# Building a nanobody interface on a bacterial dehydratase

The target is a putative pterin-4-alpha-carbinolamine dehydratase from Bacteria.

Target sequence: MAADLLSVEEIDEALLTLDGWEVVDDSIRRELEFDDFMEAIDFITRIAVYAEEMDHHPEIRNVYNIVSLALTTHDAGGLTQKDFDLALKIDIEA

Starting nanobody, numbered sequentially along the chain: QVQLVESGGGLVQPGGSLRLSCAASGSIISDNPHGWYRQAPGKQRELVAHITIKDVTYYADSVKGRFTISRDNAKNTVYLQMNSLKPEDTAVYYCNERRNVRVYGSGTRERVTSSWGQGTQVTVSS

The predicted pose of the binder on its target:
């Protein structure tokens, strides 16, 4: 759905509603450090609920207490509103 | 360091209203996101409302349209206005402040930290 892609201006505006996310290539990324592995896994489990509800899933990398997230819309080849909607829900949990 | 003190809970009849307050000390509320959570006996703590540093709000479906989260930066206080209260809203309500801190030298990595209040009881009963 090429019509879903956000312009640079739209991405800049969407980033204003978030904190801690950075644009890297065609994605937005955030990295979080928790107290320990179980806290990191608990966080992943909580955000998985949002991802399933939206049918939109992040790239998740977890090493011990570090969770790295990347959001993009593969079908569109870049950033869409779905990426920012999910990022907002993720911010609630972080 | 950071202390959050909830107040404004109490006993109220169904259909009534309450305003919860969360007074913060040791932090500036405009710099951090905040949430209201509740926990009923025998249930897990659940998010009720959240407000970001940019004043974007989120509400659980069960309270949407009835509850409003807001902030008064001059008083360093976060509020939850609860209208049209129902018996199922009965719970201990907790204020949460997220204070994520950039990890020096890591680029964009942030350490996740939170502060919680001690809670205030809300009971909705005839």
């Amino acid at each position: 759905m090429a019509a879903d892609l956000l312009s640079v201006e739209e991405i800049d505006e969407a980033l204003l509603t978030l904190d801690g996310w950075e644009v890297v290539d065609d994605s937005i990324r955030r990295e979080l450090e928790f107290d320990d592995f179980m806290e990191a896994i608990d966080f992943i489990t909580r955000i998985a609920v949002y991802a399933e509800e939206m049918d939109h899933h992040p790239e998740i990398r977890n090493v011990y207490n570090i969770v790295s997230l990347a959001l993009t819309t593969h079908d569109a080849g870049g950033l869409t509103q779905k990426d920012f909607d999910l990022a907002l829900k993720i911010d609630i949990e972080a | 360091q950071v202390q959050l003190v909830e107040s404004g809970g109490g006993l109220v009849q169904p259909g009534g209203s309450l305003r919860l307050s969360c007074a913060a000390s040791g932090s500036i509320i405009s710099d951090n996101p905040h949430g209201w959570y509740r926990q009923a006996p025998g249930k897990q703590r659940e998010l009720v409302a959240h407000i970001t540093i940019k004043d974007v709000t989120y509400y659980a479906d069960s309270v949407k349209g009835r509850f409003t989260i807001s902030r008064d930066n001059a008083k360093n206080t976060v509020y939850l206005q609860m209208n049209s209260l129902k018996p199922e809203d009965t719970a201990v309500y907790y204020c949460n402040e997220r204070r994520n801190v950039r990890v020096y030298g890591s680029g964009t990595r942030e350490r996740v930290t939170s502060s919680w209040g001690q809670g205030t009881q809300v009971t909705v009963s005839s």

Nothing here was measured in a laboratory: the structures are computed, and each effect was called from how confidently a structure prediction model placed the interface.

## The third loop against E31 and E33

The first round made two swaps in the binder's third loop, R109A and R111H, with the starting design as the current lead. Carrying them, the binder was predicted to form a far weaker interaction with the target than the current lead does. In the lead, R109 lay against the target's E31, E33 and I66 and formed a salt bridge with E31, while R111 formed one with E33. With both swaps, the model no longer placed the binder reliably, so no new contacts can be read. A likely reason is lost positive charge beside two acidic residues: alanine has none, and histidine is often neutral. The lead stayed as it was.

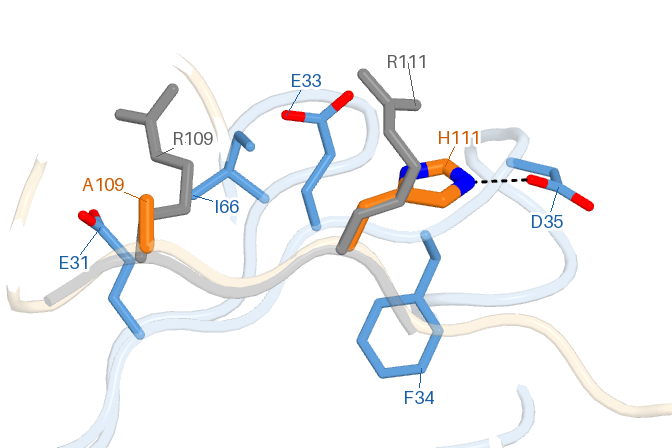
Close-up of R109A and R111H, with the old side chains in gray, the new ones in orange and target residues E31, E33, F34, D35 and I66 in blue. Each close-up shows one of several predicted models, with close polar atoms joined by dashes; the text counts only contacts that most of the models share.

The next round paired T108S with E110L, in the same loop. Probably, these swaps left the binder holding the target far less tightly, and they were dropped. T108 had rested on the target's E22. E110 had formed a salt bridge with R30, and its backbone had hydrogen-bonded with E31 and E33, although its acid also sat near the like-charged D19. The variant had no dependable pose. Leucine cannot pair with R30, which may be much of the problem, but the two swaps were not separated.

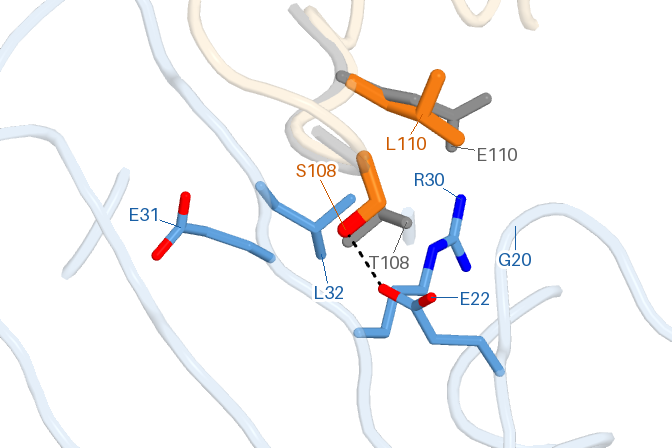
Close-up of T108S and E110L, with target residues G20, E22, R30, E31 and L32.

## The second loop beside T17 and I92

Here the swaps were V56P and Y58I, both in the binder's second loop. After them, the binder was expected to show a loss in affinity relative to the current lead, plain but not drastic. P56 still touched the target's T17, as V56 had. I58 kept the contact with I92 that Y58 had made, and added L88. The contacts therefore do not account for the loss. One possibility is that isoleucine, lacking an aromatic ring, is a poorer filler here than tyrosine. The lead kept V56 and Y58.

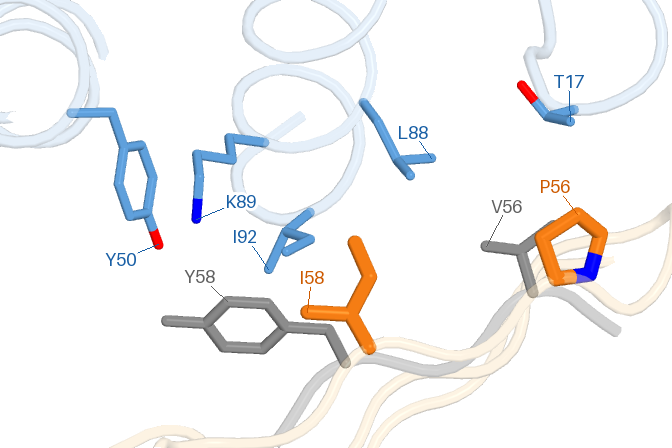
Close-up of V56P and Y58I, with target residues T17, Y50, L88, K89 and I92.

This round joined I53F in the second loop to N100D in the third. Carrying both, the binder was modelled as forming a far weaker interaction with the target than the current lead does. Neither original residue had done much: I53 only grazed the target's D19, and N100 only grazed R30 and A94. The variant's pose was too uncertain to show what F53 or D100 would touch. On charge alone, an aspartate near R30 ought to be tolerable, so the drop remains unexplained. Neither swap was kept.

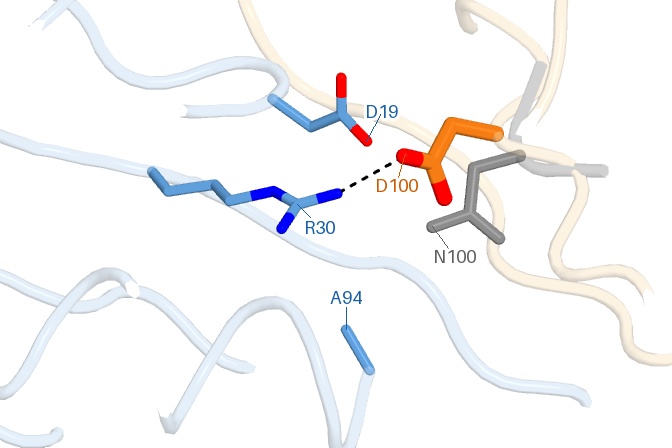
Close-up of N100D, with target residues D19, R30 and A94.

## R30 and the neighboring strand

R98I and E110T, both in the third loop, came next. Probably, they left the binder holding the target less tightly, by a plain margin. R98 had hydrogen-bonded to the backbone of the target's A94 and lain against that residue; I98 lay against I92 instead. T110 kept the backbone hydrogen bonds with E31 and E33 and made a hydrogen bond to R30 in place of the salt bridge. N100 gained a hydrogen bond to R30, while V112 lost its contact with F34. The likeliest cost is the loss of two charged side chains, though their shares cannot be told apart. The lead did not change.

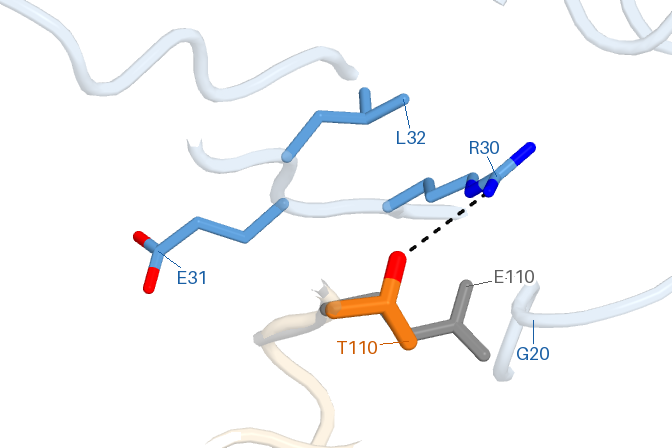
Close-up of E110T, with target residues G20, R30, E31 and L32.

The following round combined Y58R in the second loop with V112A in the third. After these swaps, the binder was predicted to show a large loss in affinity relative to the current lead. Y58 had rested on the target's I92. V112 had covered L32, F34 and A94, and its backbone had hydrogen-bonded with E33. No trustworthy pose came back. Alanine is smaller than valine and would probably cover less of that greasy patch, while arginine puts a charge where an aromatic ring had met I92. Both positions reverted.

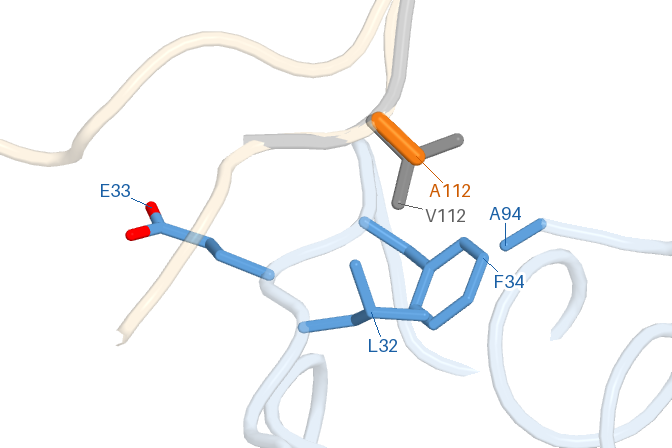
Close-up of V112A, with target residues L32, E33, F34 and A94.

Two milder changes, V56S in the second loop and R111K in the third, were then made together. Carrying them, the binder was predicted to form a weaker interaction with the target than the current lead does. S56 still touched T17. K111 kept its positive charge but formed its salt bridge with the target's D35, giving up the one R111 had made with E33. Serine also offers less greasy surface than valine, so either swap could have contributed. The lead retained V56 and R111.

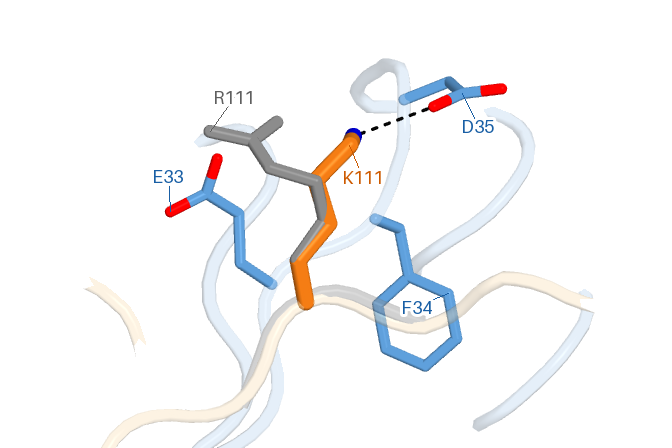
Close-up of R111K, with target residues E33, F34 and D35.

The next pair was N100H and R109S, both in the third loop. Probably, this left the binder holding the target far less tightly, and the lead went on unaltered. N100 had only skimmed the target's R30 and A94, whereas R109 had lain against E31, E33 and I66 and formed a salt bridge with E31. The variant's pose could not be trusted. Serine is short and uncharged, so losing the arginine's charge and reach is the more natural suspect, though the round does not isolate it.

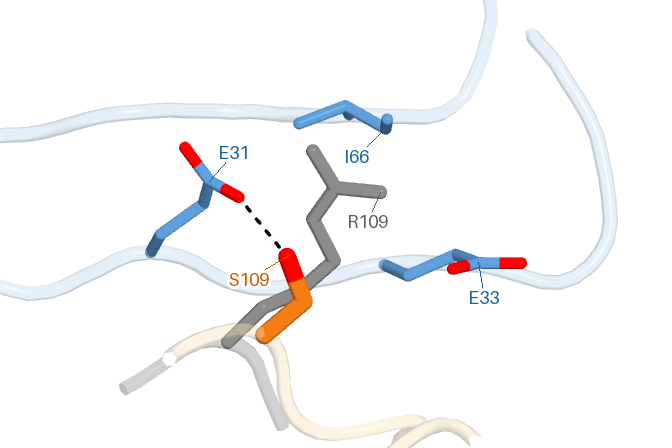
Close-up of R109S, with target residues E31, E33 and I66.

I29V, in the binder's first loop, was combined with E110L in the third. After these swaps, the binder was expected to show a large loss in affinity relative to the current lead. I29 had no steady contact with the target, and valine is a close relative of isoleucine. E110 had its salt bridge with R30 and its backbone bonds with E31 and E33. No reliable pose emerged to compare. Suspicion falls on leucine's missing negative charge, but this is inference. Neither swap was carried forward.

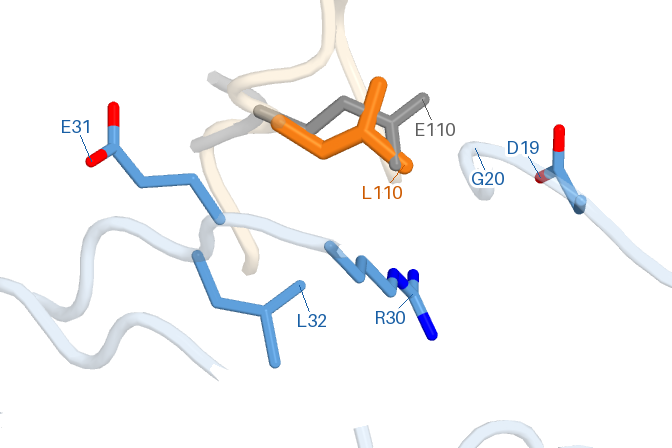
Close-up of E110L, with target residues D19, G20, R30, E31 and L32.

This round put larger side chains at two third-loop positions, N100M and V112Y. Carrying both, the binder was modelled as forming a far weaker interaction with the target than the current lead does. N100 had made only slight contact with R30 and A94, while V112 had sat against L32, F34 and A94. The binder could not be placed with confidence. Tyrosine is much bulkier than valine and may not fit the space V112 had filled; what M100 contributed is unknown. The lead remained the starting design.

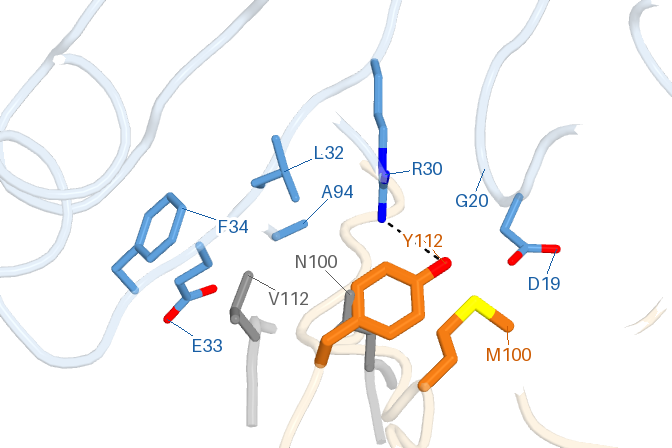
Close-up of N100M and V112Y, with target residues D19, G20, R30, L32, E33, F34 and A94.

E110L returned, this time beside V112M. Probably, the pair left the binder holding the target far less tightly, so E110 and V112 stayed in the lead. Together, those two residues had supplied the salt bridge with the target's R30, the greasy contact with L32, F34 and A94, and backbone hydrogen bonds along E31 and E33. With both replaced, the pose was again unreliable. Methionine is still greasy, so polarity is no objection to it; the lost charge at 110 is one plausible cause.

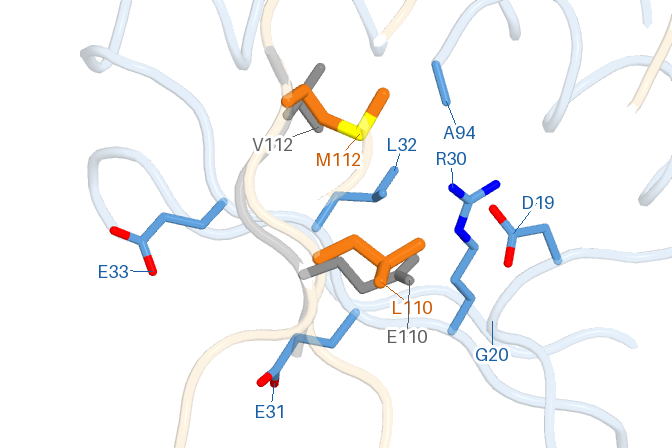
Close-up of E110L and V112M, with target residues D19, G20, R30, E31, L32, E33 and A94.

## The chain end around A94

N100H was next paired with Y104P, both in the third loop. After these swaps, the binder was predicted to show a gain in affinity over the current lead, and both were carried forward. H100 hydrogen-bonded to the backbone of the target's A94, where N100 had done little. Neither Y104 nor P104 touched the target steadily. Elsewhere, K54 gained hydrogen bonds to the backbone of L16 and L18. There were costs: V56 left T17, T108 left E22, and R98 lost its bond to A94 and came near the like-charged R46. Histidine's added polar contact may have helped, but proline's share is unknown.

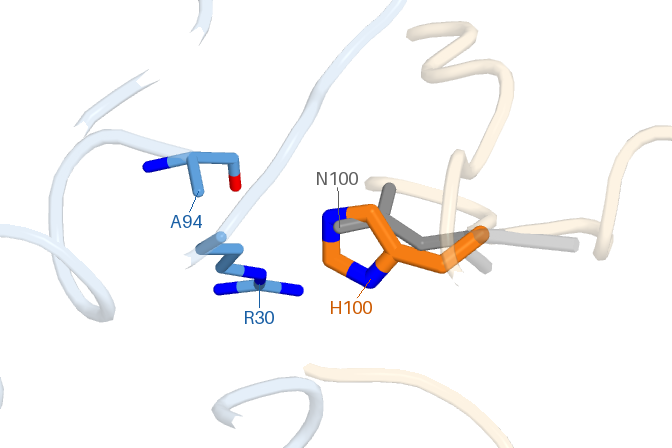
Close-up of N100H, with target residues R30 and A94.

From this new lead, R98K and H100F were made together. Carrying them, the binder was predicted to form a far stronger interaction with the target than the current lead does, and it took over as lead. R98 had been bonding to the backbone of I92 and E93, lying against E93 and sitting near R46. K98 hydrogen-bonded to the backbone of A94 and lay against that residue instead. F100 gave up histidine's bond to A94 but covered R30, L32 and A94. L47 gained contact with I92, V56 with T17, and V112 with A94. Phenylalanine's large greasy ring probably suits this patch, though lysine's part was not separated.

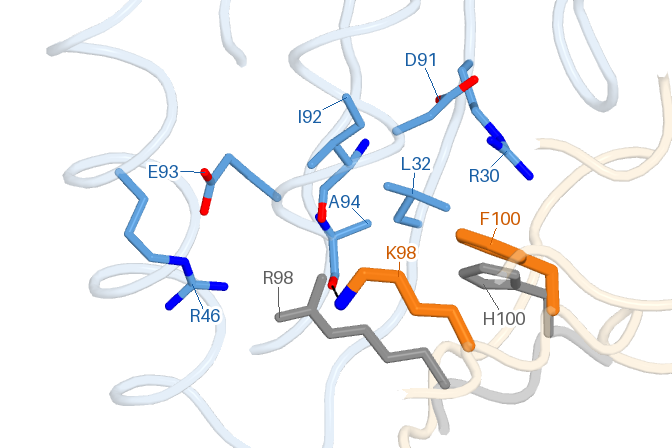
Close-up of R98K and H100F, with target residues R30, L32, R46, D91, I92, E93 and A94.

T108S and E110L were then tried together on the new lead. Probably, they left the binder holding the target less tightly, by a plain margin, and they were not adopted. Position 108 grazed the target's E22 and E31 before and after. L110 kept the backbone hydrogen bonds with E31 and E33 but had no salt bridge with R30. This time the pose held, and the missing salt bridge was the clearest change, making the lost charge a reasonable explanation.

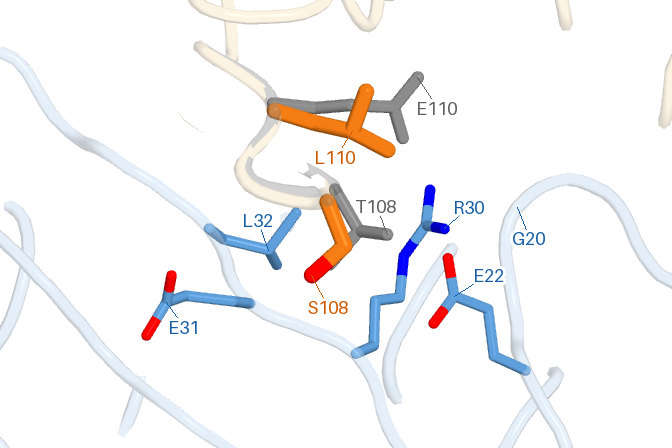
Close-up of T108S and E110L, with target residues G20, E22, R30, E31 and L32.

Another round on this lead joined Y58E in the second loop to F100H in the third. After both swaps, the binder was expected to show a large loss in affinity relative to the current lead. Y58 had rested on K89 and I92; E58 rested on L88 and I92. H100 regained a hydrogen bond to the backbone of A94, but F100's contact with R30, L32 and A94 was gone. V56 picked up L88, while K98 lost its bond to A94. Losing two aromatic side chains probably mattered, in unknown proportion. Y58 and F100 stayed.

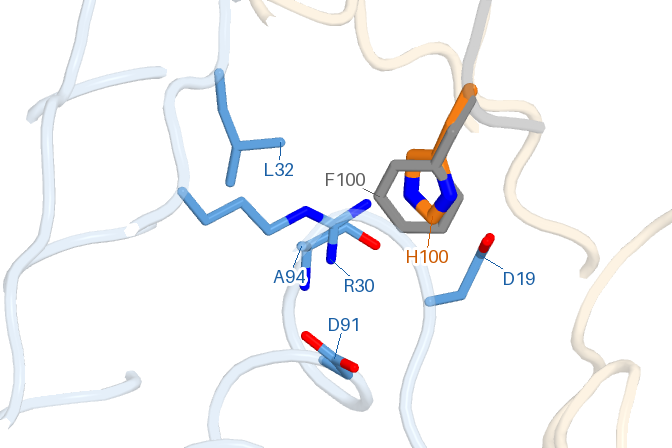
Close-up of F100H, with target residues D19, R30, L32, D91 and A94.

## D19 and the acidic patch

I53Y in the second loop was paired with V103I in the third. Carrying them, the binder was predicted to form a weaker interaction with the target than the current lead does. Y53 stayed against D19 and added a hydrogen bond to it, and I103 rested on E33, which V103 had only brushed. Yet K54 lost its hydrogen bond to the backbone of L18, and R109 lost its salt bridge with E33. Those losses may have outweighed the gains. I53 and V103 remained in the lead.

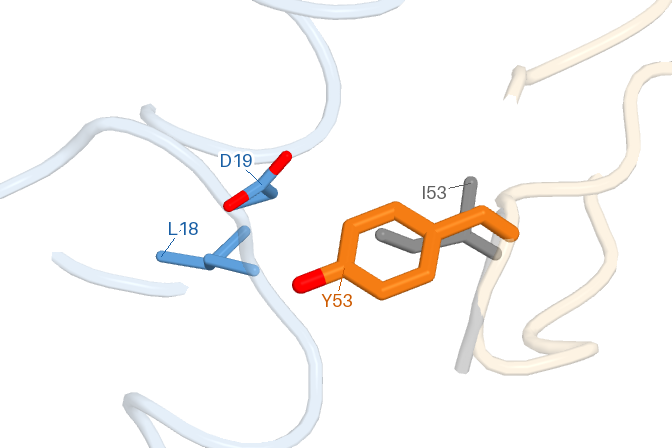
Close-up of I53Y, with target residues L18 and D19.

I53D and R111S, in the second and third loops, were also tested on this lead. Probably, they left the binder holding the target far less tightly, and the lead stood. I53 had lain against D19, and R111 had formed salt bridges with E33 and D35. The variant gave no pose firm enough to read. Charge offers a simple explanation for both swaps: aspartate adds a negative charge near D19, and serine removes a positive one facing two acids.

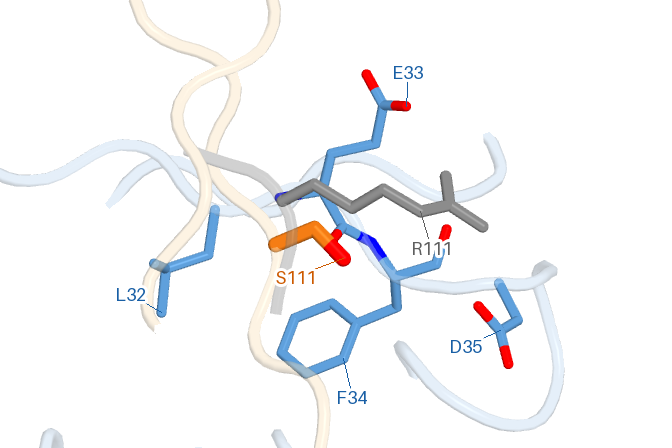
Close-up of R111S, with the variant laid onto the earlier design's pose and target residues L32, E33, F34 and D35.

The overall best is the lead from the R98K and H100F round. It differs from the start by R98K, N100F and Y104P, and is predicted to bind far more tightly than the start.

Best design: QVQLVESGGGLVQPGGSLRLSCAASGSIISDNPHGWYRQAPGKQRELVAHITIKDVTYYADSVKGRFTISRDNAKNTVYLQMNSLKPEDTAVYYCNEKRFVRVPGSGTRERVTSSWGQGTQVTVSS

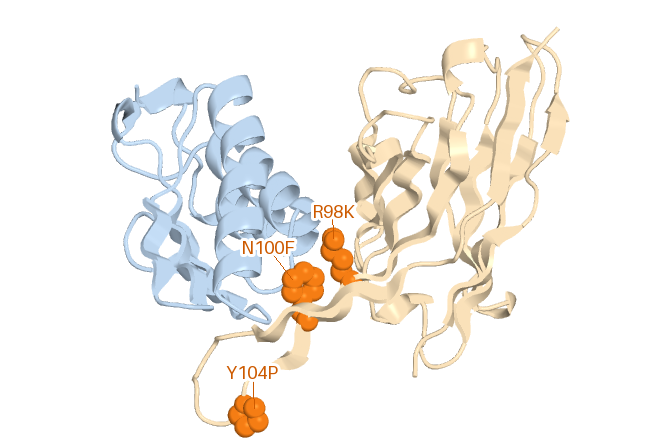
The whole final complex, with the target in pale blue, the binder in pale orange and the side chains that differ from the start as orange spheres.

## What this target wants from a binder

The predictions favor a third loop that matches the target's charges. Arginine at 109 and 111 answers E31, E33 and D35. Every replacement tried there did worse, including lysine at 111, though always with a partner swap. At 110, an acid to meet R30 is favored: neither threonine nor leucine did as well, even when the backbone bonds with E31 and E33 survived.

Next to those charges, the target wants greasy cover. Valine at 112 suits L32, F34 and A94; alanine, methionine and tyrosine all came with large predicted losses, again never alone. Phenylalanine at 100 is the favored side chain over R30, L32 and A94. Histidine there appeared in one better design, but went with a large loss when it replaced phenylalanine alongside Y58E. Lysine at 98 can reach the backbone of A94, and isoleucine at that position looked less suitable.

In the second loop, the predictions favor tyrosine at 58 against K89 and I92, valine at 56 against T17, and isoleucine at 53 beside D19. An added acid at 53 is best avoided. K54, never swapped, reaches the backbone of L16 and L18 and seems worth keeping. The value of proline at 104 remains open, because it arrived with another swap and touches nothing on the target.